Tuning a helical minibinder against a monooxygenase

The starting design is a 77-residue minibinder with two helices, the second lying across helices and strands of its target, an antibiotic biosynthesis monooxygenase from Actinomycetes. Everything here is computational: structures and outcomes come from prediction, not from experiments.

Target: MVVFVNRLVLTGSAAELEQRYAKVADFMRAQDGIIRYRLLRSRKDPSVYFNVAEWTDQERFDRALKDPRFRSLLAPVLEVVTGEPYVTDVVLAGEAVQVG

Starting binder: GLSEEEKARLKEERKERYERFEEEVDRLAEELERAAEEAEENGDDEKAEELRRLITRLYMYLLEYFFIYVKILRLLQ

Predicted starting complex, target first:
Amino acid sequence: MVVFVNRLVLTGSAAELEQRYAKVADFMRAQDGIIRYRLLRSRKDPSVYFNVAEWTDQERFDRALKDPRFRSLLAPVLEVVTGEPYVTDVVLAGEAVQVG
Amino acid sequence: GLSEEEKARLKEERKERYERFEEEVDRLAEELERAAEEAEENGDDEKAEELRRLITRLYMYLLEYFFIYVKILRLLQ
């Protein structure tokens, strides 16, 4: 499993970001290997967002990343944000302990 | 300031450079994948994994370059 994390800083409208990102999200959820994605907005600094997407493996992530449709949909998003992308490994994970 | 004609020329130059870089990334990624497949066939799974990590690094460079490219186009407006 790999996790894509992109720190986004608004340079335009938040409403436009969220609307344009929805189209990128539609593309991503159709890709083989997507597990989950979230677009997160910082409470501390509302101009900061995080795109967090979980993928089954590197190969499927790479296939989605190279797809020209991804960049075509991403270009309008980048008119209203700047991004700082990372691909990450999960080095520690856990679930809530449910003990009655 | 730059004239509208100079801005248009610079934007087209940046687009052509981006497209050439994208093509080179795709070509190298294909080479690396073939090399990774050959390494697996020879039983060298560690080498295959290393080669595939390089493929991901290439696509991440392309994404980062795309971010810069879009920023340059905005600054040329």
């Amino acid at each position: 499993m790999v996790v894509f994390v992109n720190r986004l800083v608004l340079t335009g409208s938040a409403a436009e970001l969220e609307q344009r990102y929805a189209k990128v999200a539609d593309f991503m959820r159709a890709q083989d290997g997507i597990i989950r994605y979230r677009l997160l907005r910082s409470r501390k600094d509302p101009s900061v967002y995080f795109n967090v997407a979980e993928w089954t493996d590197q190969e499927r992530f790479d296939r989605a990343l190279k797809d020209p449709r991804f960049r075509s949909l991403l270009a309008p998003v980048l008119e209203v944000v700047t991004g700082e992308p990372y691909v990450t490994d999960v080095v520690l994970a856990g679930e809530a302990v449910q003990v009655g | 300031g730059l004239s509208e004609e100079e801005k248009a020329r610079l934007k087209e130059e940046r687009k052509e450079r981006y497209e050439r870089f994208e093509e080179e990334v795709d070509r190298l990624a294909e080479e690396l994948e073939r090399a990774a497949e050959e390494a697996e066939e020879n039983g060298d799974d560690e080498k295959a994994e290393e080669l595939r990590r390089l493929i991901t690094r290439l696509y991440m460079y392309l994404l980062e370059y795309f971010f810069i490219y879009v920023k340059i186009l905005r600054l040329l407006q």

Binder residues M60, L63, F66, F67 and V70 cover a largely hydrophobic surface that includes the target's F4, F61, L65, L78 and P85. Beside them, the binder's T56 and Y59 meet target D62, while Y18 and E22 reach from the first helix to target R71. Each variant is built on and compared with the best design so far, the incumbent, and mutations always refer to the binder.

The predicted affinity of the E22Y variant, set against the starting design, comes out behind. Glutamate forms a salt bridge with target R71, which neutral tyrosine cannot do. That is a plausible cause, though the variant cannot be placed reliably on the target.

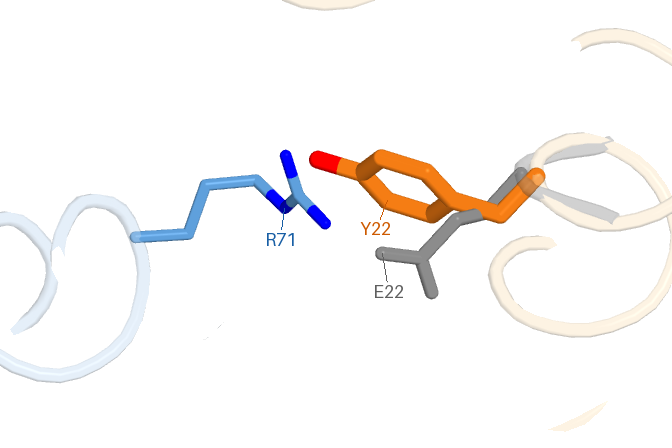
E22Y laid onto the earlier pose near target R71, with the old side chain gray, the new one orange and the target blue. Here and below, any dashes link polar atoms that lie close in one sampled model; the text goes by what most predictions agree on, which may be fewer bonds.

Computed for T56N+F66V: weaker binding, with no dependable pose. T56 hydrogen-bonds to target Q58 and D62, and F66 rests against target R71, L74, A75 and L78. Both replacements offer less nonpolar surface, and either could be responsible.

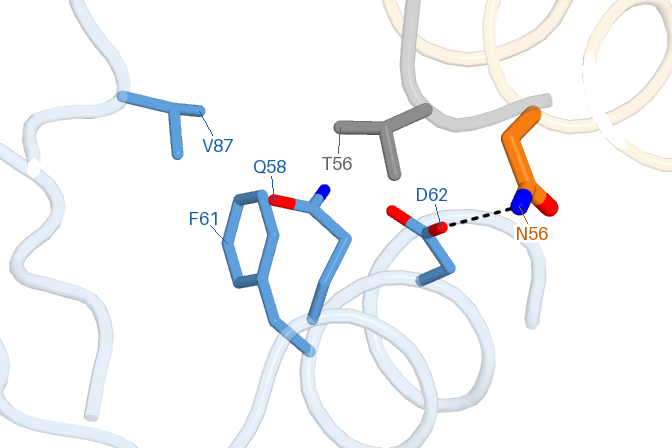
T56N with target Q58, F61, D62 and V87.

The binder is altered by F67I, and its modelled grip tightens. Isoleucine touches the same target residues as the ring did, L78, G83 and P85, while binder T56 loses its contact with target Q58. A compact, branched side chain may simply fit this spot better. This variant becomes the incumbent.

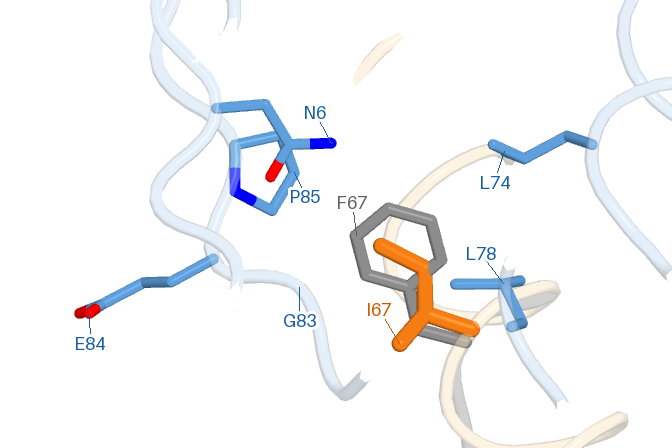
F67I among target residues including L78, G83 and P85.

In predicted affinity, Y59M trails the incumbent. Tyrosine lies against target D62, L65 and K66, a mixed patch that may suit a broad ring with a polar tip better than a flexible chain. Where methionine would sit is uncertain.

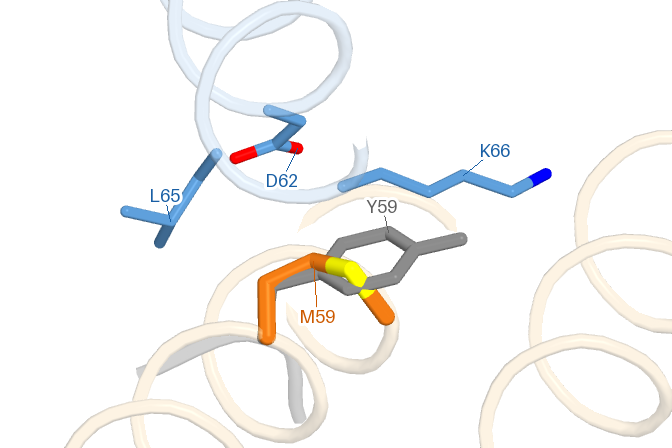
Y59M with target D62, L65 and K66.

For L75A, the computation gives tighter binding, and the mutation is kept. Neither leucine nor alanine makes steady contact with the target from this spot near the second helix's end, so the contacts do not explain the gain.

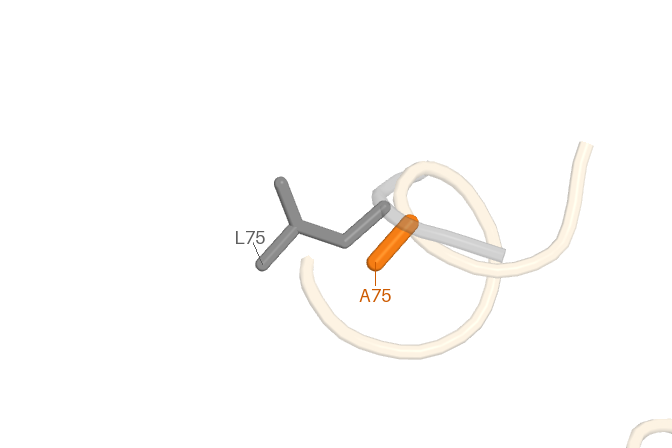
L75A, with no target residue close enough to draw.

With F66H, the predicted grip loosens. Histidine still meets target A75 and L78 but gives up target R71, which also loses its hydrogen bond from binder Y18. Other contacts shift, and gains such as a salt bridge from binder D26 to target R71 apparently do not compensate. The site seems to prefer phenylalanine's larger, less polar ring.

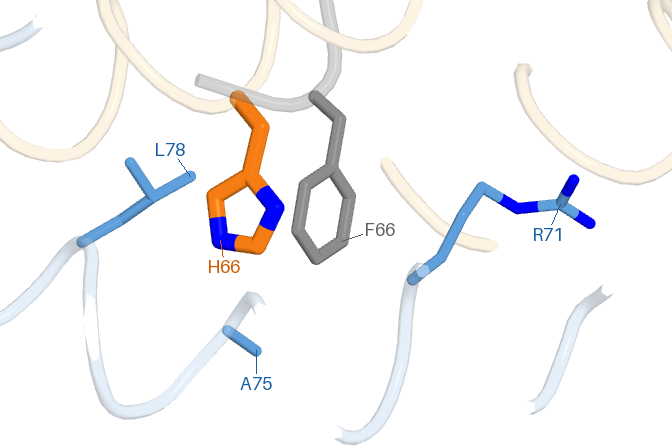
F66H with target R71, A75 and L78.

The expected affinity of E41R comes out about even, so the incumbent stays. This first-helix position has no lasting target contact with either charge.

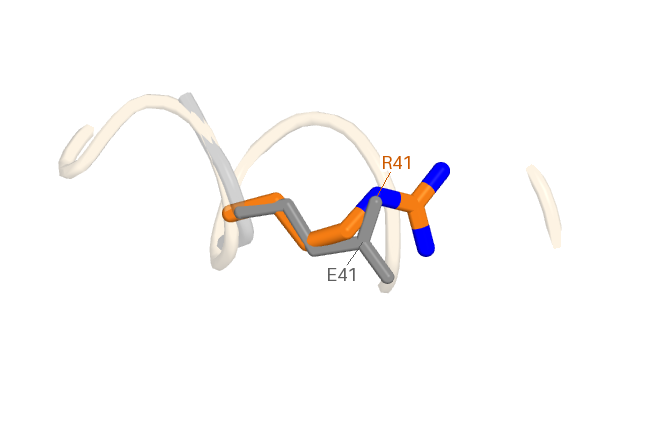
E41R, with no target residue within drawing range.

Computed for D26L+R74V: tighter binding, and both carry forward. L26 brushes target K66, where aspartate had no steady partner, and V74 leans on target E79 as arginine did. Both swap charge for hydrophobic surface, but these small contact changes do not show which one matters.

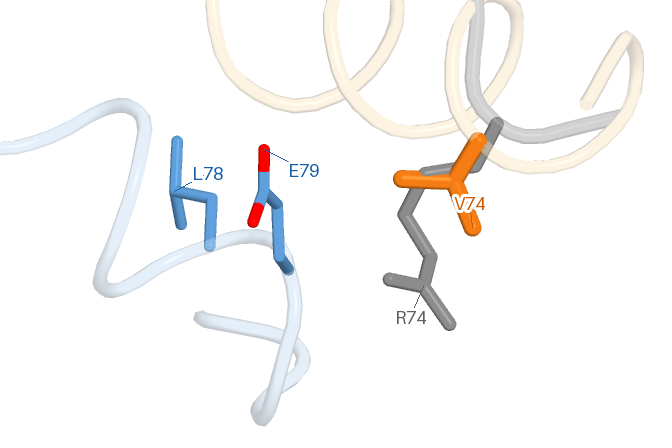
R74V with target L78 and E79.

Altering the binder by Y59L+L63V loosens its modelled hold. L59 retains tyrosine's neighbors, whereas V63 keeps target L65 and loses target F4, F70 and P85. Contacts also come and go elsewhere. Valine looks too short for this hydrophobic cluster, although its effect cannot be separated from that of Y59L.

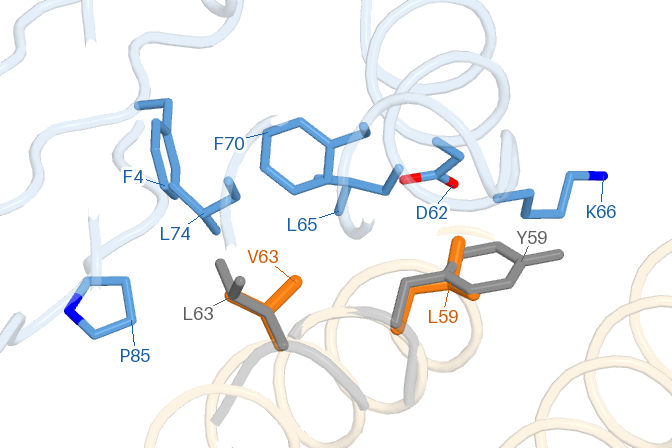
Y59L+L63V with target residues including F4, D62, L65, K66, F70 and P85.

The predicted affinity of L62E+F66W falls far behind the incumbent's. L62 and F66 both lie against target R71, and the variant has no trustworthy pose. Glutamate might be expected to pair with that arginine, but it removes a nonpolar contact, and tryptophan may be too bulky.

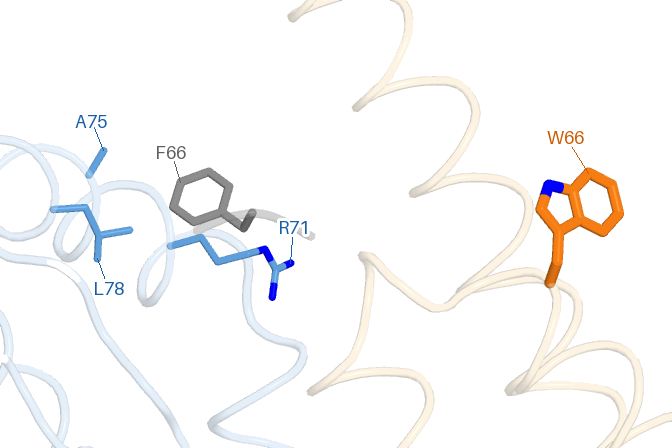
F66W overlaid on the earlier pose, with target R71, A75 and L78.

E33F+E64R is computed to bind more tightly and becomes the incumbent. Position 33 has no steady target contact before or after. E64 only grazes target P85, while R64 settles against it and hydrogen-bonds to its backbone. Arginine can donate to a backbone carbonyl as glutamate cannot, a plausible benefit, though E33F may also contribute.

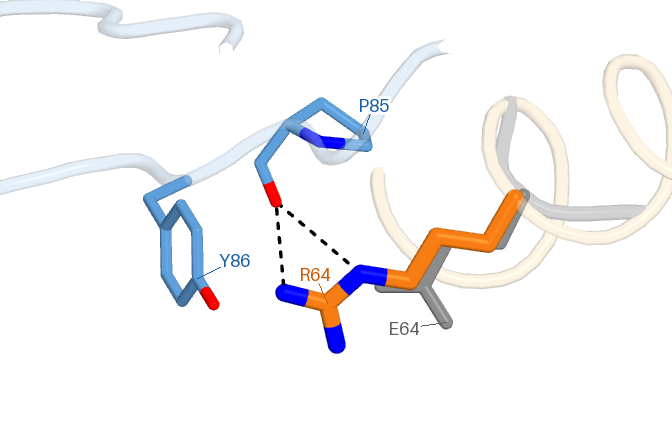
E64R with target P85 and Y86.

R57A leaves the predicted grip much as it was and is not kept. Although it sits on the binding helix, this position does not consistently engage the target with either side chain.

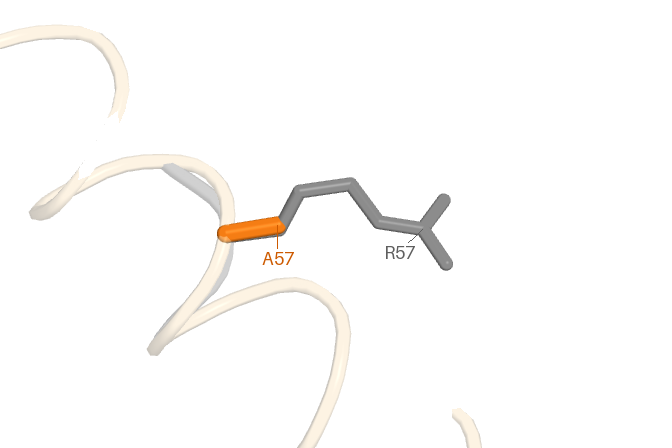
R57A, with no target residue near enough to show.

Set against the incumbent, Y18W+R53S+M60E+F66I comes out far behind in predicted affinity, with no reliable placement. M60 nestles among target F4, F61, L65, P85, Y86 and V87, where burying a charge should be costly. However, binder Y18 and F66 both contact target R71, and binder R53 skims target Q58 and D89, so the blame may be shared.

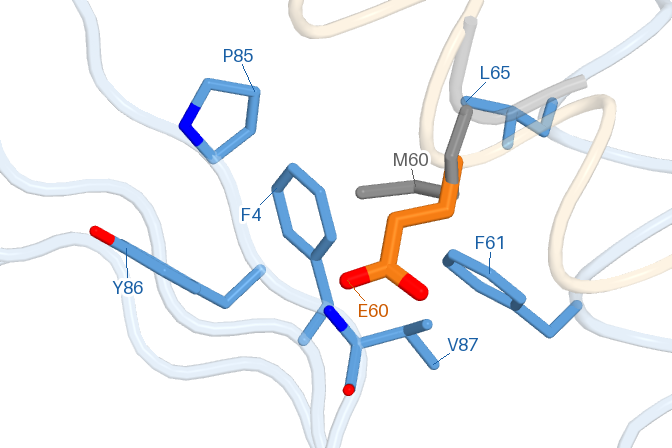
M60E laid onto the earlier pose among target F4, F61, L65, P85, Y86 and V87.

Computed for Y18F: essentially unaltered binding, so tyrosine stays. Removing the hydroxyl reduces a hydrogen bond with target R71 to a glancing touch, suggesting that this bond adds little.

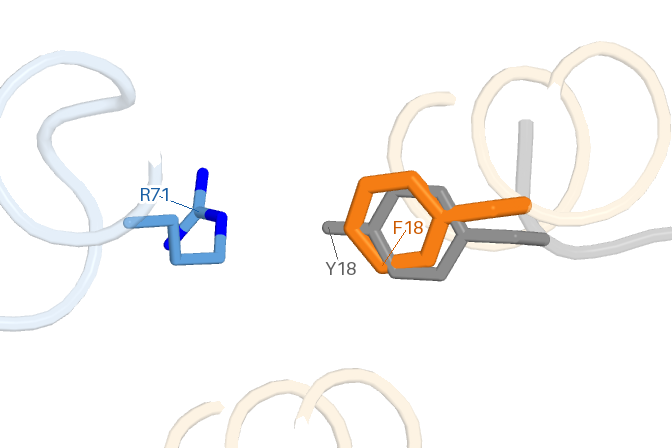
Y18F with target R71.

The binder is altered by R52P+M60K+L62N+V70L, and its modelled grip loosens greatly, leaving the pose unresolved. In the incumbent, R52's backbone hydrogen-bonds to target Q58, L62 meets target R71, and V70 meets target L78. Proline may distort the helix, lysine brings charge to methionine's hydrophobic site, and asparagine sheds nonpolar surface. No single cause is isolated.

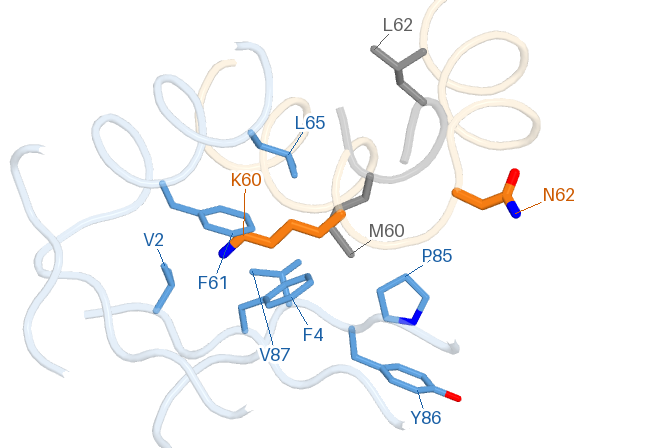
M60K+L62N overlaid on the earlier pose, with target residues including F4, F61, L65 and P85.

The expected affinity of E22R+R64E lands far behind. A salt bridge to target R71 gives way to two positive charges close together, and E64 touches target P85 without the backbone hydrogen bond. Binder M60 also loses target L65, and binder L63 loses target F70. Repulsion and lost contacts could both contribute.

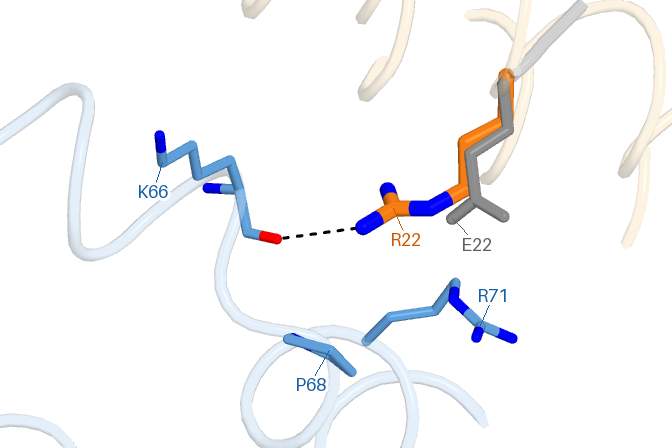
E22R with target K66, P68 and R71.

For E16R+L32V+R53N+I55V, the prediction is tighter binding, and the set is kept. N53 hydrogen-bonds to target Q58, which arginine only skimmed, while binder R52's backbone bond to that glutamine disappears. Position 55 still grazes target D62, and positions 16 and 32 still lack steady target contacts. A short amide may suit this polar edge, but the gain belongs to the group.

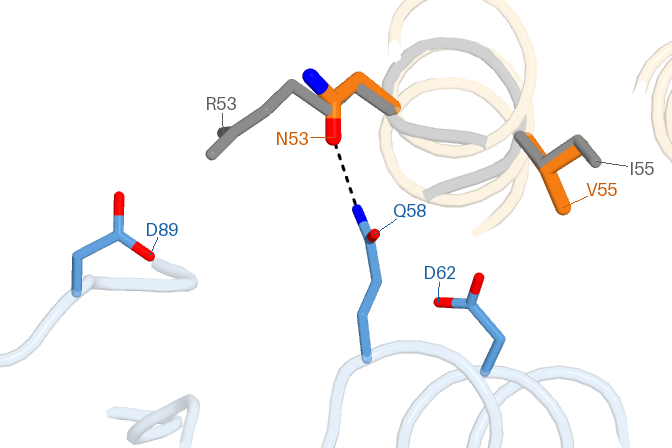
R53N+I55V with target Q58, D62 and D89.

That variant is the best overall, carrying E16R+D26L+L32V+E33F+R53N+I55V+E64R+F67I+R74V+L75A. It is predicted to bind far better than the starting design, with a confidently modelled interface.

Final binder: GLSEEEKARLKEERKRRYERFEEEVLRLAEEVFRAAEEAEENGDDEKAEELRNLVTRLYMYLLRYFIIYVKILVALQ

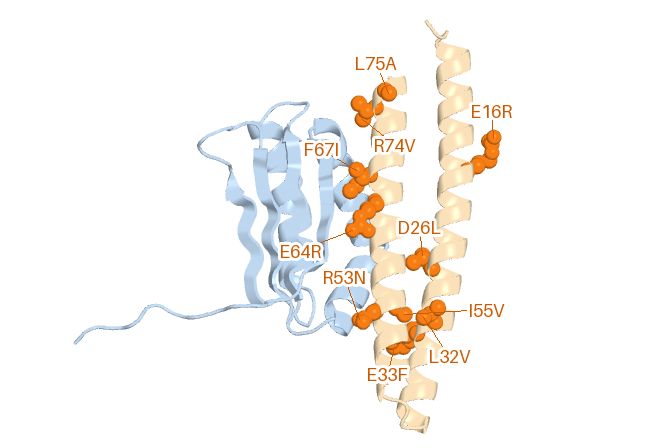
The final complex, with the target pale blue, the binder pale orange and side chains that differ from the start as orange spheres.

Against this target, the predictions favor a hydrophobic stripe along the binder's second helix: methionine at 60 and leucine at 63 against target F4, L65 and P85, then phenylalanine at 66, isoleucine at 67 and valine at 70 around target L78. Tyrosine at 59 and leucine at 62 flank it. Around the rim, they favor an acid at 22 for target R71, arginine at 64 for the backbone of target P85, and small hydrogen-bonding residues at 53 and 56 near target Q58. The hydroxyl of binder Y18 appears dispensable.

Single mutations argue against tyrosine at 22, methionine at 59 and histidine at 66. Less directly, since these changes came in combinations, the predictions disfavor charge at 60, polar residues at 62, a shorter side chain at 63, resizing 66, proline in the binding helix and a positive charge facing target R71.